# Side-chain swaps in a minibinder for a NUDIX protein

The target is a NUDIX domain-containing protein from Bacillales.

Target sequence: MYVNARAIIERTNNDNDQVEVLMQVRNKPNEAKALEFPGGRLEEYESIEQALVREVFEETGLKVKYIIDNTNKQIHINNQIELETLSPYFVYQTTKGPIDSIGFIFRCEVEDYEAYSSDEAYGHRWIEVKELEQMFQENVDQFDWLTQGIINHYLHIRN

Starting binder: NEEEIKAQIRATMKQIRAHWKIRRGLRKQLNEALFGGGGRDEDEIASLERQIAEVDAIIAILNAKLKRLLQELAAVQQ

Co-folded model of the target and the binder:
């Protein structure tokens, strides 16, 4: 089973106070372009937050400023064992599908500069949540299969 | 110029990623030394802790450099 951390990167558009999310296209040859959220697998001995920050940085060049609503994180240390507890925004799991995976979704904000294309991702764009909902309703297949489920849940819990 | 700043940002990002990989390797070795079931070698543990601290210091320097470069890029783009 693969363990993943993924970011819903939010910003508020100062001109109209609308929340926007950052999306990208995974750079895979011979595949149709599909929009996704930044994220990926945890590495060995990497915390969930470290993986989130690293994957956002590697795929977008953006530095995570803070994780939204991360006020209940706790760290317990005893006998050199460290346990970190936190609440992700939500969890997803592939219960039937091509990849046996679980993922932790975090809402976050990033430093205010442009995203960069990387070897892993390109086509970074900010999409208003209202537009995201319309895109999802009109053509769900413009998003990759995992991202479709993430958007569906995201839009549900925002209402 | 903007392209030169962007190139330095990309190079700094590559250096940060490389040091993250080194740090994960050291963490793995330290975890094995602490919990691996063999006898503890306290000199090895202390050495690994120092190496992690050295890598963390380098990452901090690189993050400070990246912050400056991002500020320079923002100024040029405005």

Every structure and binding outcome here is predicted by computation rather than measured.

## Design 1

Q: Binder L66 packs against target F57, while binder R10 and V76 make no steady contact. What does R10→H + L66→D + V76→A do?

A: Predicted affinity is about the same, so the start remains the parent sequence. D66 forms a salt bridge with target K63, which may offset the lost hydrophobic contact.

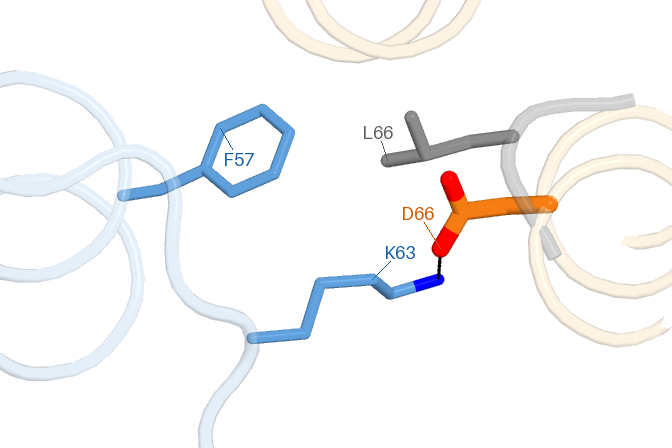
L66→D beside target F57 and K63, with the old side chain gray, the new one orange and target residues blue. Throughout, dashed lines are the polar contacts of just the one model drawn; the description keeps to bonds found in a majority of the models.

## Design 2

Q: In the binder's first helix, K6 touches target Y116, and M13 touches target F57 and G61. How does K6→T + M13→P fare?

A: It is a far poorer predicted binder, with no reliable placement on the target. Proline probably disrupts the helix, though T6 may contribute.

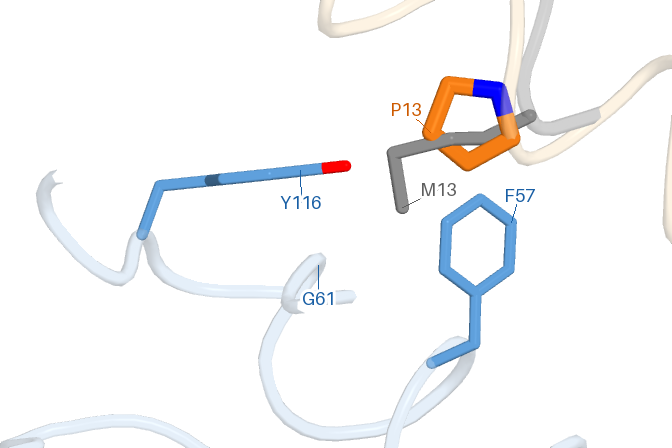
M13→P near target F57, G61 and Y116.

## Design 3

Q: Binder W20 lies against target R54 and F57, K28 pairs with target E44, and N63 grazes target K63. What follows from W20→Y + K28→W + N63→Q?

A: Predicted affinity falls sharply, and the binding geometry becomes uncertain. A smaller ring at 20 and the lost positive charge at 28 are both plausible causes.

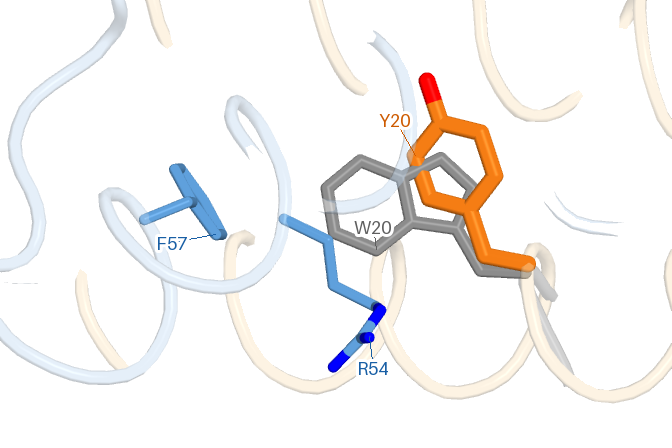
W20→Y laid onto the parent's pose, with target R54 and F57.

## Design 4

Q: Binder N31 rests on target Y45. What happens when it changes along with W20 and N63, in W20→E + N31→H + N63→E?

A: The design is predicted to bind far worse and has no dependable pose. Glutamate is probably a poor substitute for tryptophan against target F57, but its effect is not isolated.

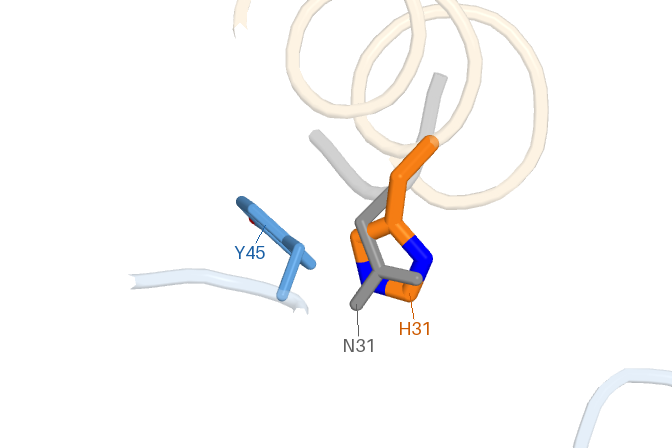
N31→H beside target Y45.

## Design 5

Q: Binder I16 and L66 both touch target F57. How does I16→N + L66→Y compare with the parent sequence?

A: It underperforms in silico, and its placement is unclear. Polar asparagine may weaken the packing around that ring, or tyrosine may crowd it.

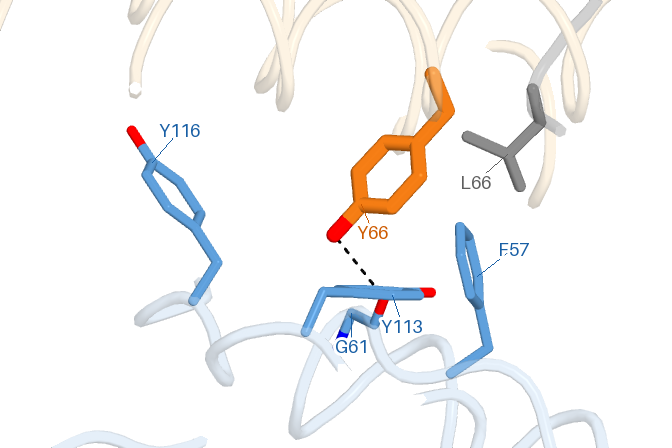
L66→Y with target F57, G61, Y113 and Y116.

## Design 6

Q: In the binder's second helix, L70 contacts target Y113 and Q77 brushes target E114. What does L70→V + Q77→H do?

A: Predicted affinity holds about level, and the parent sequence stays. V70 still reaches target Y113 and H77 has no steady partner, suggesting that a smaller hydrophobic residue suffices at 70.

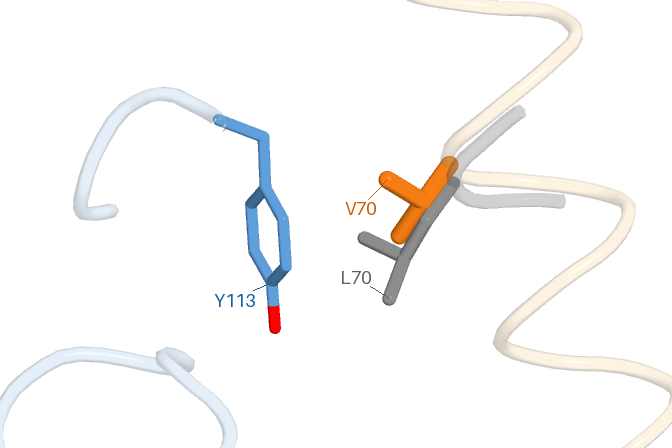
L70→V beside target Y113.

## Design 7

Q: Binder R24 touches target E43 and forms a salt bridge with target E46, while L70 meets target Y113. How does R24→E + L70→M fare?

A: Predicted affinity falls steeply, and no trustworthy complex emerges. Repulsion between binder E24 and the target's acidic loop is the likeliest reason.

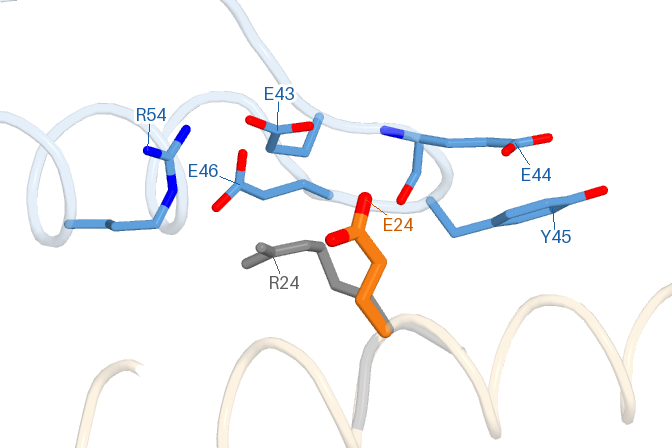
R24→E laid onto the parent's pose, with target E43, E44, Y45, E46 and R54.

## Design 8

Q: Binder W20, R24 and L70 touch the target's F57, acidic loop and Y113, respectively. What comes of W20→E + R24→K + L70→I?

A: The result is a much poorer predicted binder that cannot be placed reliably. Losing tryptophan is the most drastic chemical change, although lysine may also fail to replace arginine.

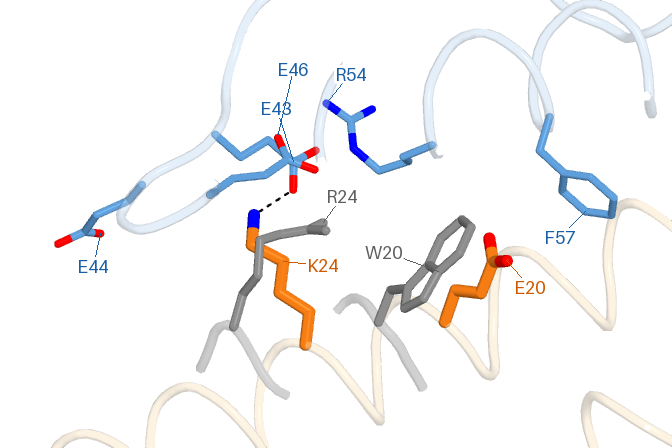
R24→K and W20→E with target E43, E44, E46, R54 and F57.

## Design 9

Q: Binder R17 touches target E58, L66 touches target F57, and R10 has no steady partner. What does R10→H + R17→K + L66→D do?

A: Predicted affinity rises, and this becomes the parent sequence. K17 keeps the E58 contact and adds a salt bridge to target E120. Target K63 pairs with binder D66 and gains hydrogen bonds from binder N63, while binder K6 leaves target Y116. Design 1 had H10 and D66 (with A76) without a gain, so K17 probably makes the difference.

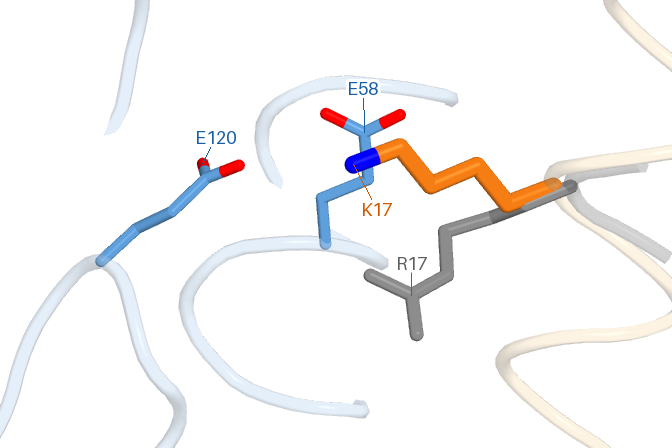
R17→K with target E58 and E120.

## Design 10

Q: Binder M13 touches target F57, G61 and Y116, K28 pairs with target E44, and R40 skims target N79 and Q80. How does M13→Y + K28→Y + R40→L fare?

A: It underperforms heavily in silico, with no settled pose. Crowding at 13 or the loss of the K28 salt bridge could be responsible.

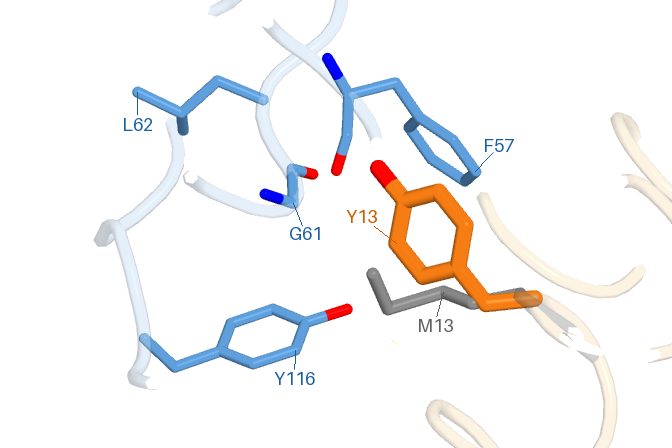
M13→Y laid onto the parent's pose, with target F57, G61, L62 and Y116.

## Design 11

Q: Binder R24 pairs with target E46 but sits near the like-charged target R54, and K67 hardly reaches target K63. What does R24→M + K67→I do?

A: Predicted affinity falls. M24 still touches target E43 and E46 but cannot form a salt bridge. I67 packs against target K63, which loses a backbone hydrogen bond with binder N63. The charge at 24 seems worth keeping despite R54.

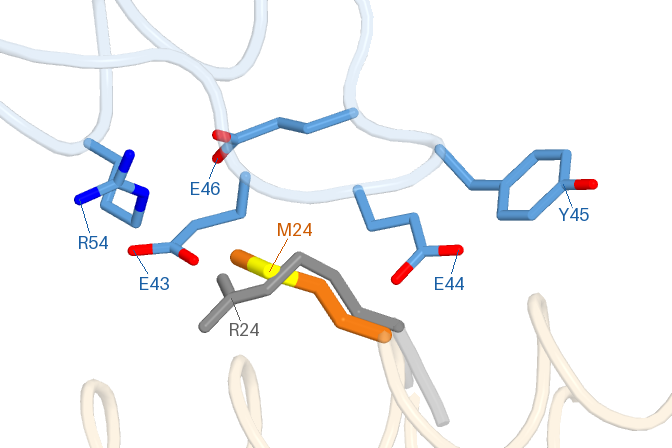
R24→M with target E43, E44, Y45, E46 and R54.

## Design 12

Q: Binder M13 and W20 share target F57, and L70 rests on target Y113. What follows from M13→F + W20→E + L70→K?

A: The design is predicted to bind much worse, and its pose shifts. F13 touches target F57 and K63, but E20 holds no steady contact. K70 pairs with target E111 while approaching the positive K63. Lost tryptophan packing is again a likely cause.

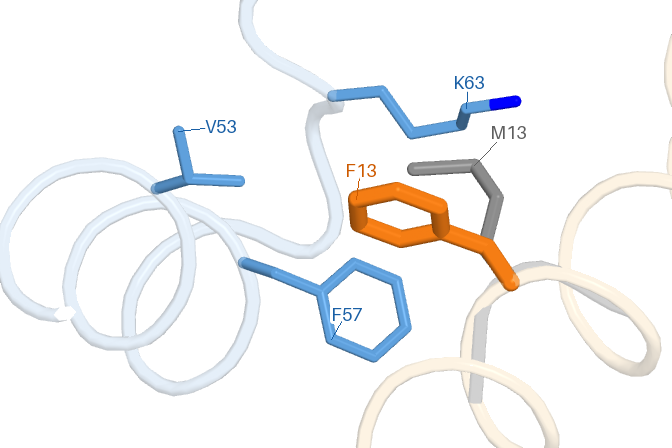
M13→F with target V53, F57 and K63, the old binder laid onto the new pose.

## Design 13

Q: Binder N31 touches target Y45, while R23 and K67 graze target Q50 and K63, respectively. How does R23→H + N31→Y + K67→M fare?

A: It is a poorer predicted binder. Y31 stays on target Y45, M67 reaches target Y113, and H23 has no steady partner. Binder K17 loses its bridge to target E120, which may matter, but the contacts single out no swap.

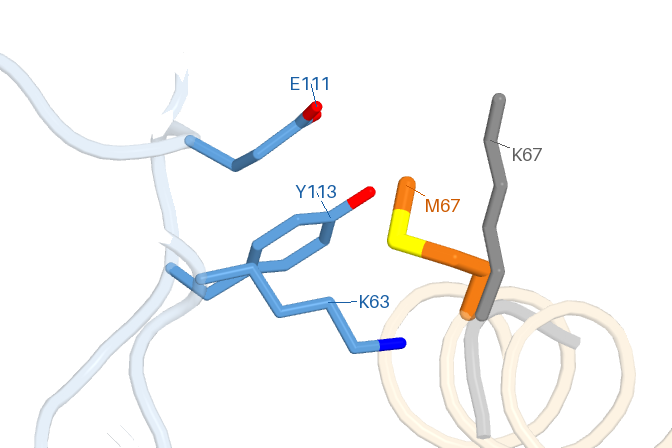
K67→M with target K63, E111 and Y113.

## Design 14

Q: Binder M13 lies against target F57, G61 and Y116, R23 brushes target Q50, and L70 meets target Y113. What does M13→W + R23→L + L70→F do?

A: Predicted affinity falls. W13 and F70 keep the same partners, L23 has no steady one, and binder K17 again loses target E120. The larger rings may nudge the helices without adding useful packing.

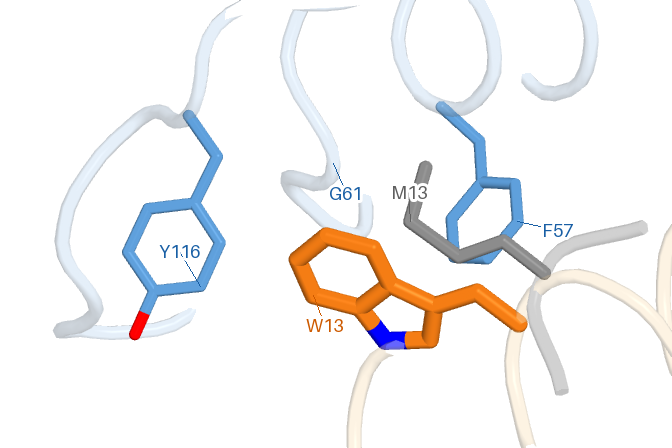
M13→W with target F57, G61 and Y116.

## Design 15

Q: Binder K17 contacts target E58 and E120, and F35 packs against target Q80 and I81. What comes of K17→H + F35→I?

A: This is a far better predicted binder and becomes the parent sequence. The pose shifts, placing H17 against target V53, R54 and F57, while I35 makes no steady contact. Binder I16 and W20 leave F57 as H10 joins it, M13 reaches target K63, and K6 pairs with target D112. Repacking along the target helix probably explains the gain, though neither swap is tested alone.

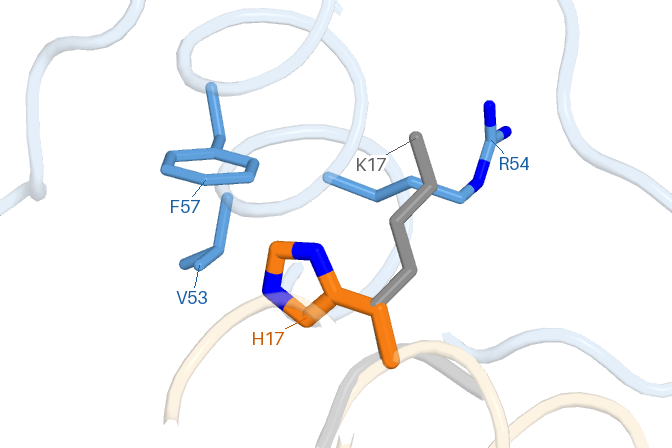
K17→H with target V53, R54 and F57, the old binder laid onto the new pose.

## Design 16

Q: Binder K14 now touches target F57, R24 pairs with target E43 and E46, and K28 with target E44. How does K14→E + R24→K + K28→M fare?

A: It is predicted to bind far worse, and its position is unresolved. The swaps at 24 and 28 plausibly loosen the hold on the acidic loop, and E14 may suit F57 poorly.

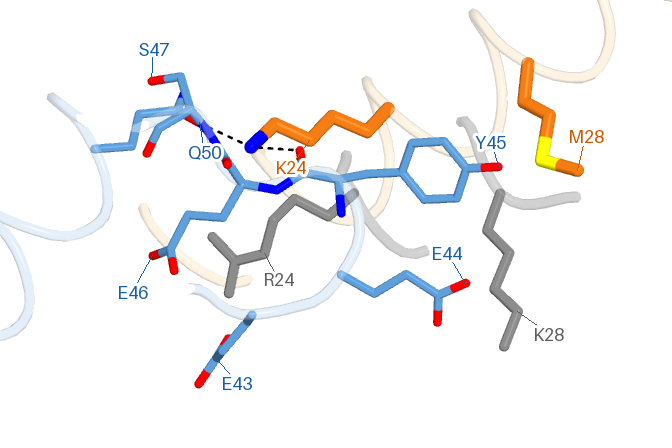
R24→K and K28→M with target E43, E44, Y45 and E46.

## Design 17

Q: Binder H17 touches target V53, R54 and F57, R27 rests on target Y45, and I35 lacks a steady partner. What does H17→L + R27→K + I35→F do?

A: It outperforms the parent sequence in silico and replaces it. L17 packs against target R54 and F57, K27 keeps target Y45, and F35 regains target Q80 and I81. Binder I9 and L34 also reach target K63 and Q80, respectively. The added hydrophobic packing probably helps, though the three swaps cannot be separated.

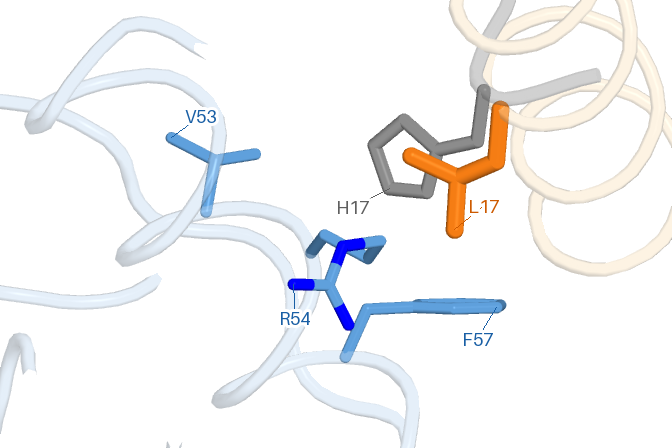
H17→L with target V53, R54 and F57.

## Design 18

Q: Binder M13 touches target F57 and K63, K27 touches target Y45, and L70 touches target K63 and E111. What follows from M13→Y + K27→R + L70→R?

A: Predicted affinity falls sharply. Y13 adds target V53, and R27 trades Y45 for a salt bridge with target E82. R70 puts positive charge beside target K63, which loses its contact with binder I9. Repulsion there and bulk at 13 are likely contributors.

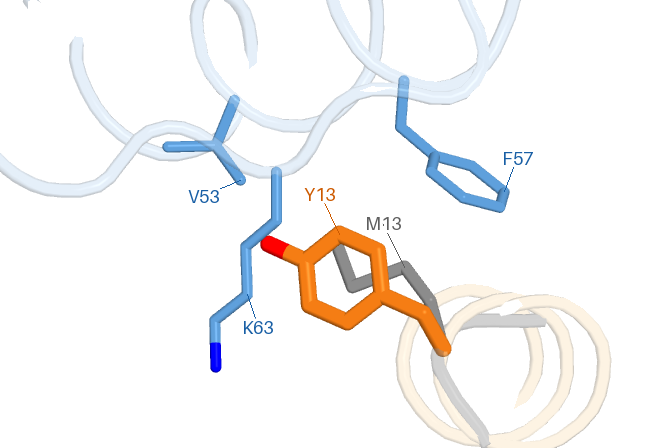
M13→Y with target V53, F57 and K63.

## What the target wants

Design 17 is the best overall and a far better predicted binder than the start, from which it differs by R10→H + R17→L + R27→K + L66→D.

Final binder: NEEEIKAQIHATMKQILAHWKIRRGLKKQLNEALFGGGGRDEDEIASLERQIAEVDAIIAILNAKDKRLLQELAAVQQ

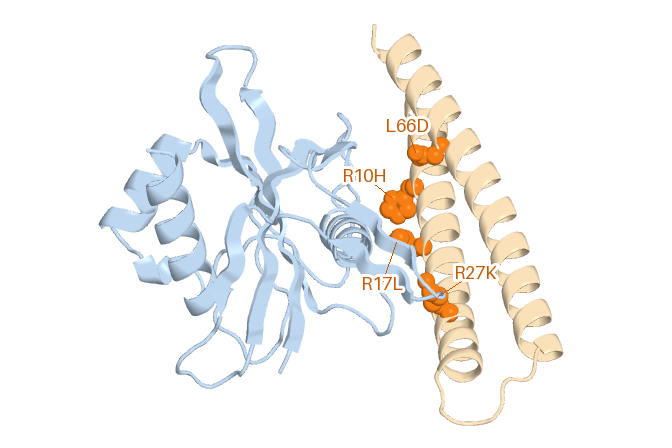
The final complex, with the target pale blue, the binder pale orange and side chains that differ from the start as orange spheres.

The predictions favor close packing along the target helix: binder H10, M13, K14 and L17 surround target F57, and the large W20 ring covers target Q50 and V53. At 17, the leading designs carry histidine or leucine instead of a long, positive side chain.

At the target's acidic loop, they favor positive charge, with binder R24 and K28 pairing with target E43, E44 and E46. Nearby, binder K27 packs against target Y45 and N31 hydrogen-bonds to it, while hydrophobic binder L34 and F35 cover the target's Q80–I81 patch. Target K63 is suited by an acidic partner, binder D66, with nonpolar binder I9, M13 and L70 around it.

The predictions disfavor proline or aromatic rings at binder position 13, positive charge at 70, and replacing W20, R24 or K28. Each of those swaps comes with others, so these cautions rest on recurring patterns rather than isolated tests.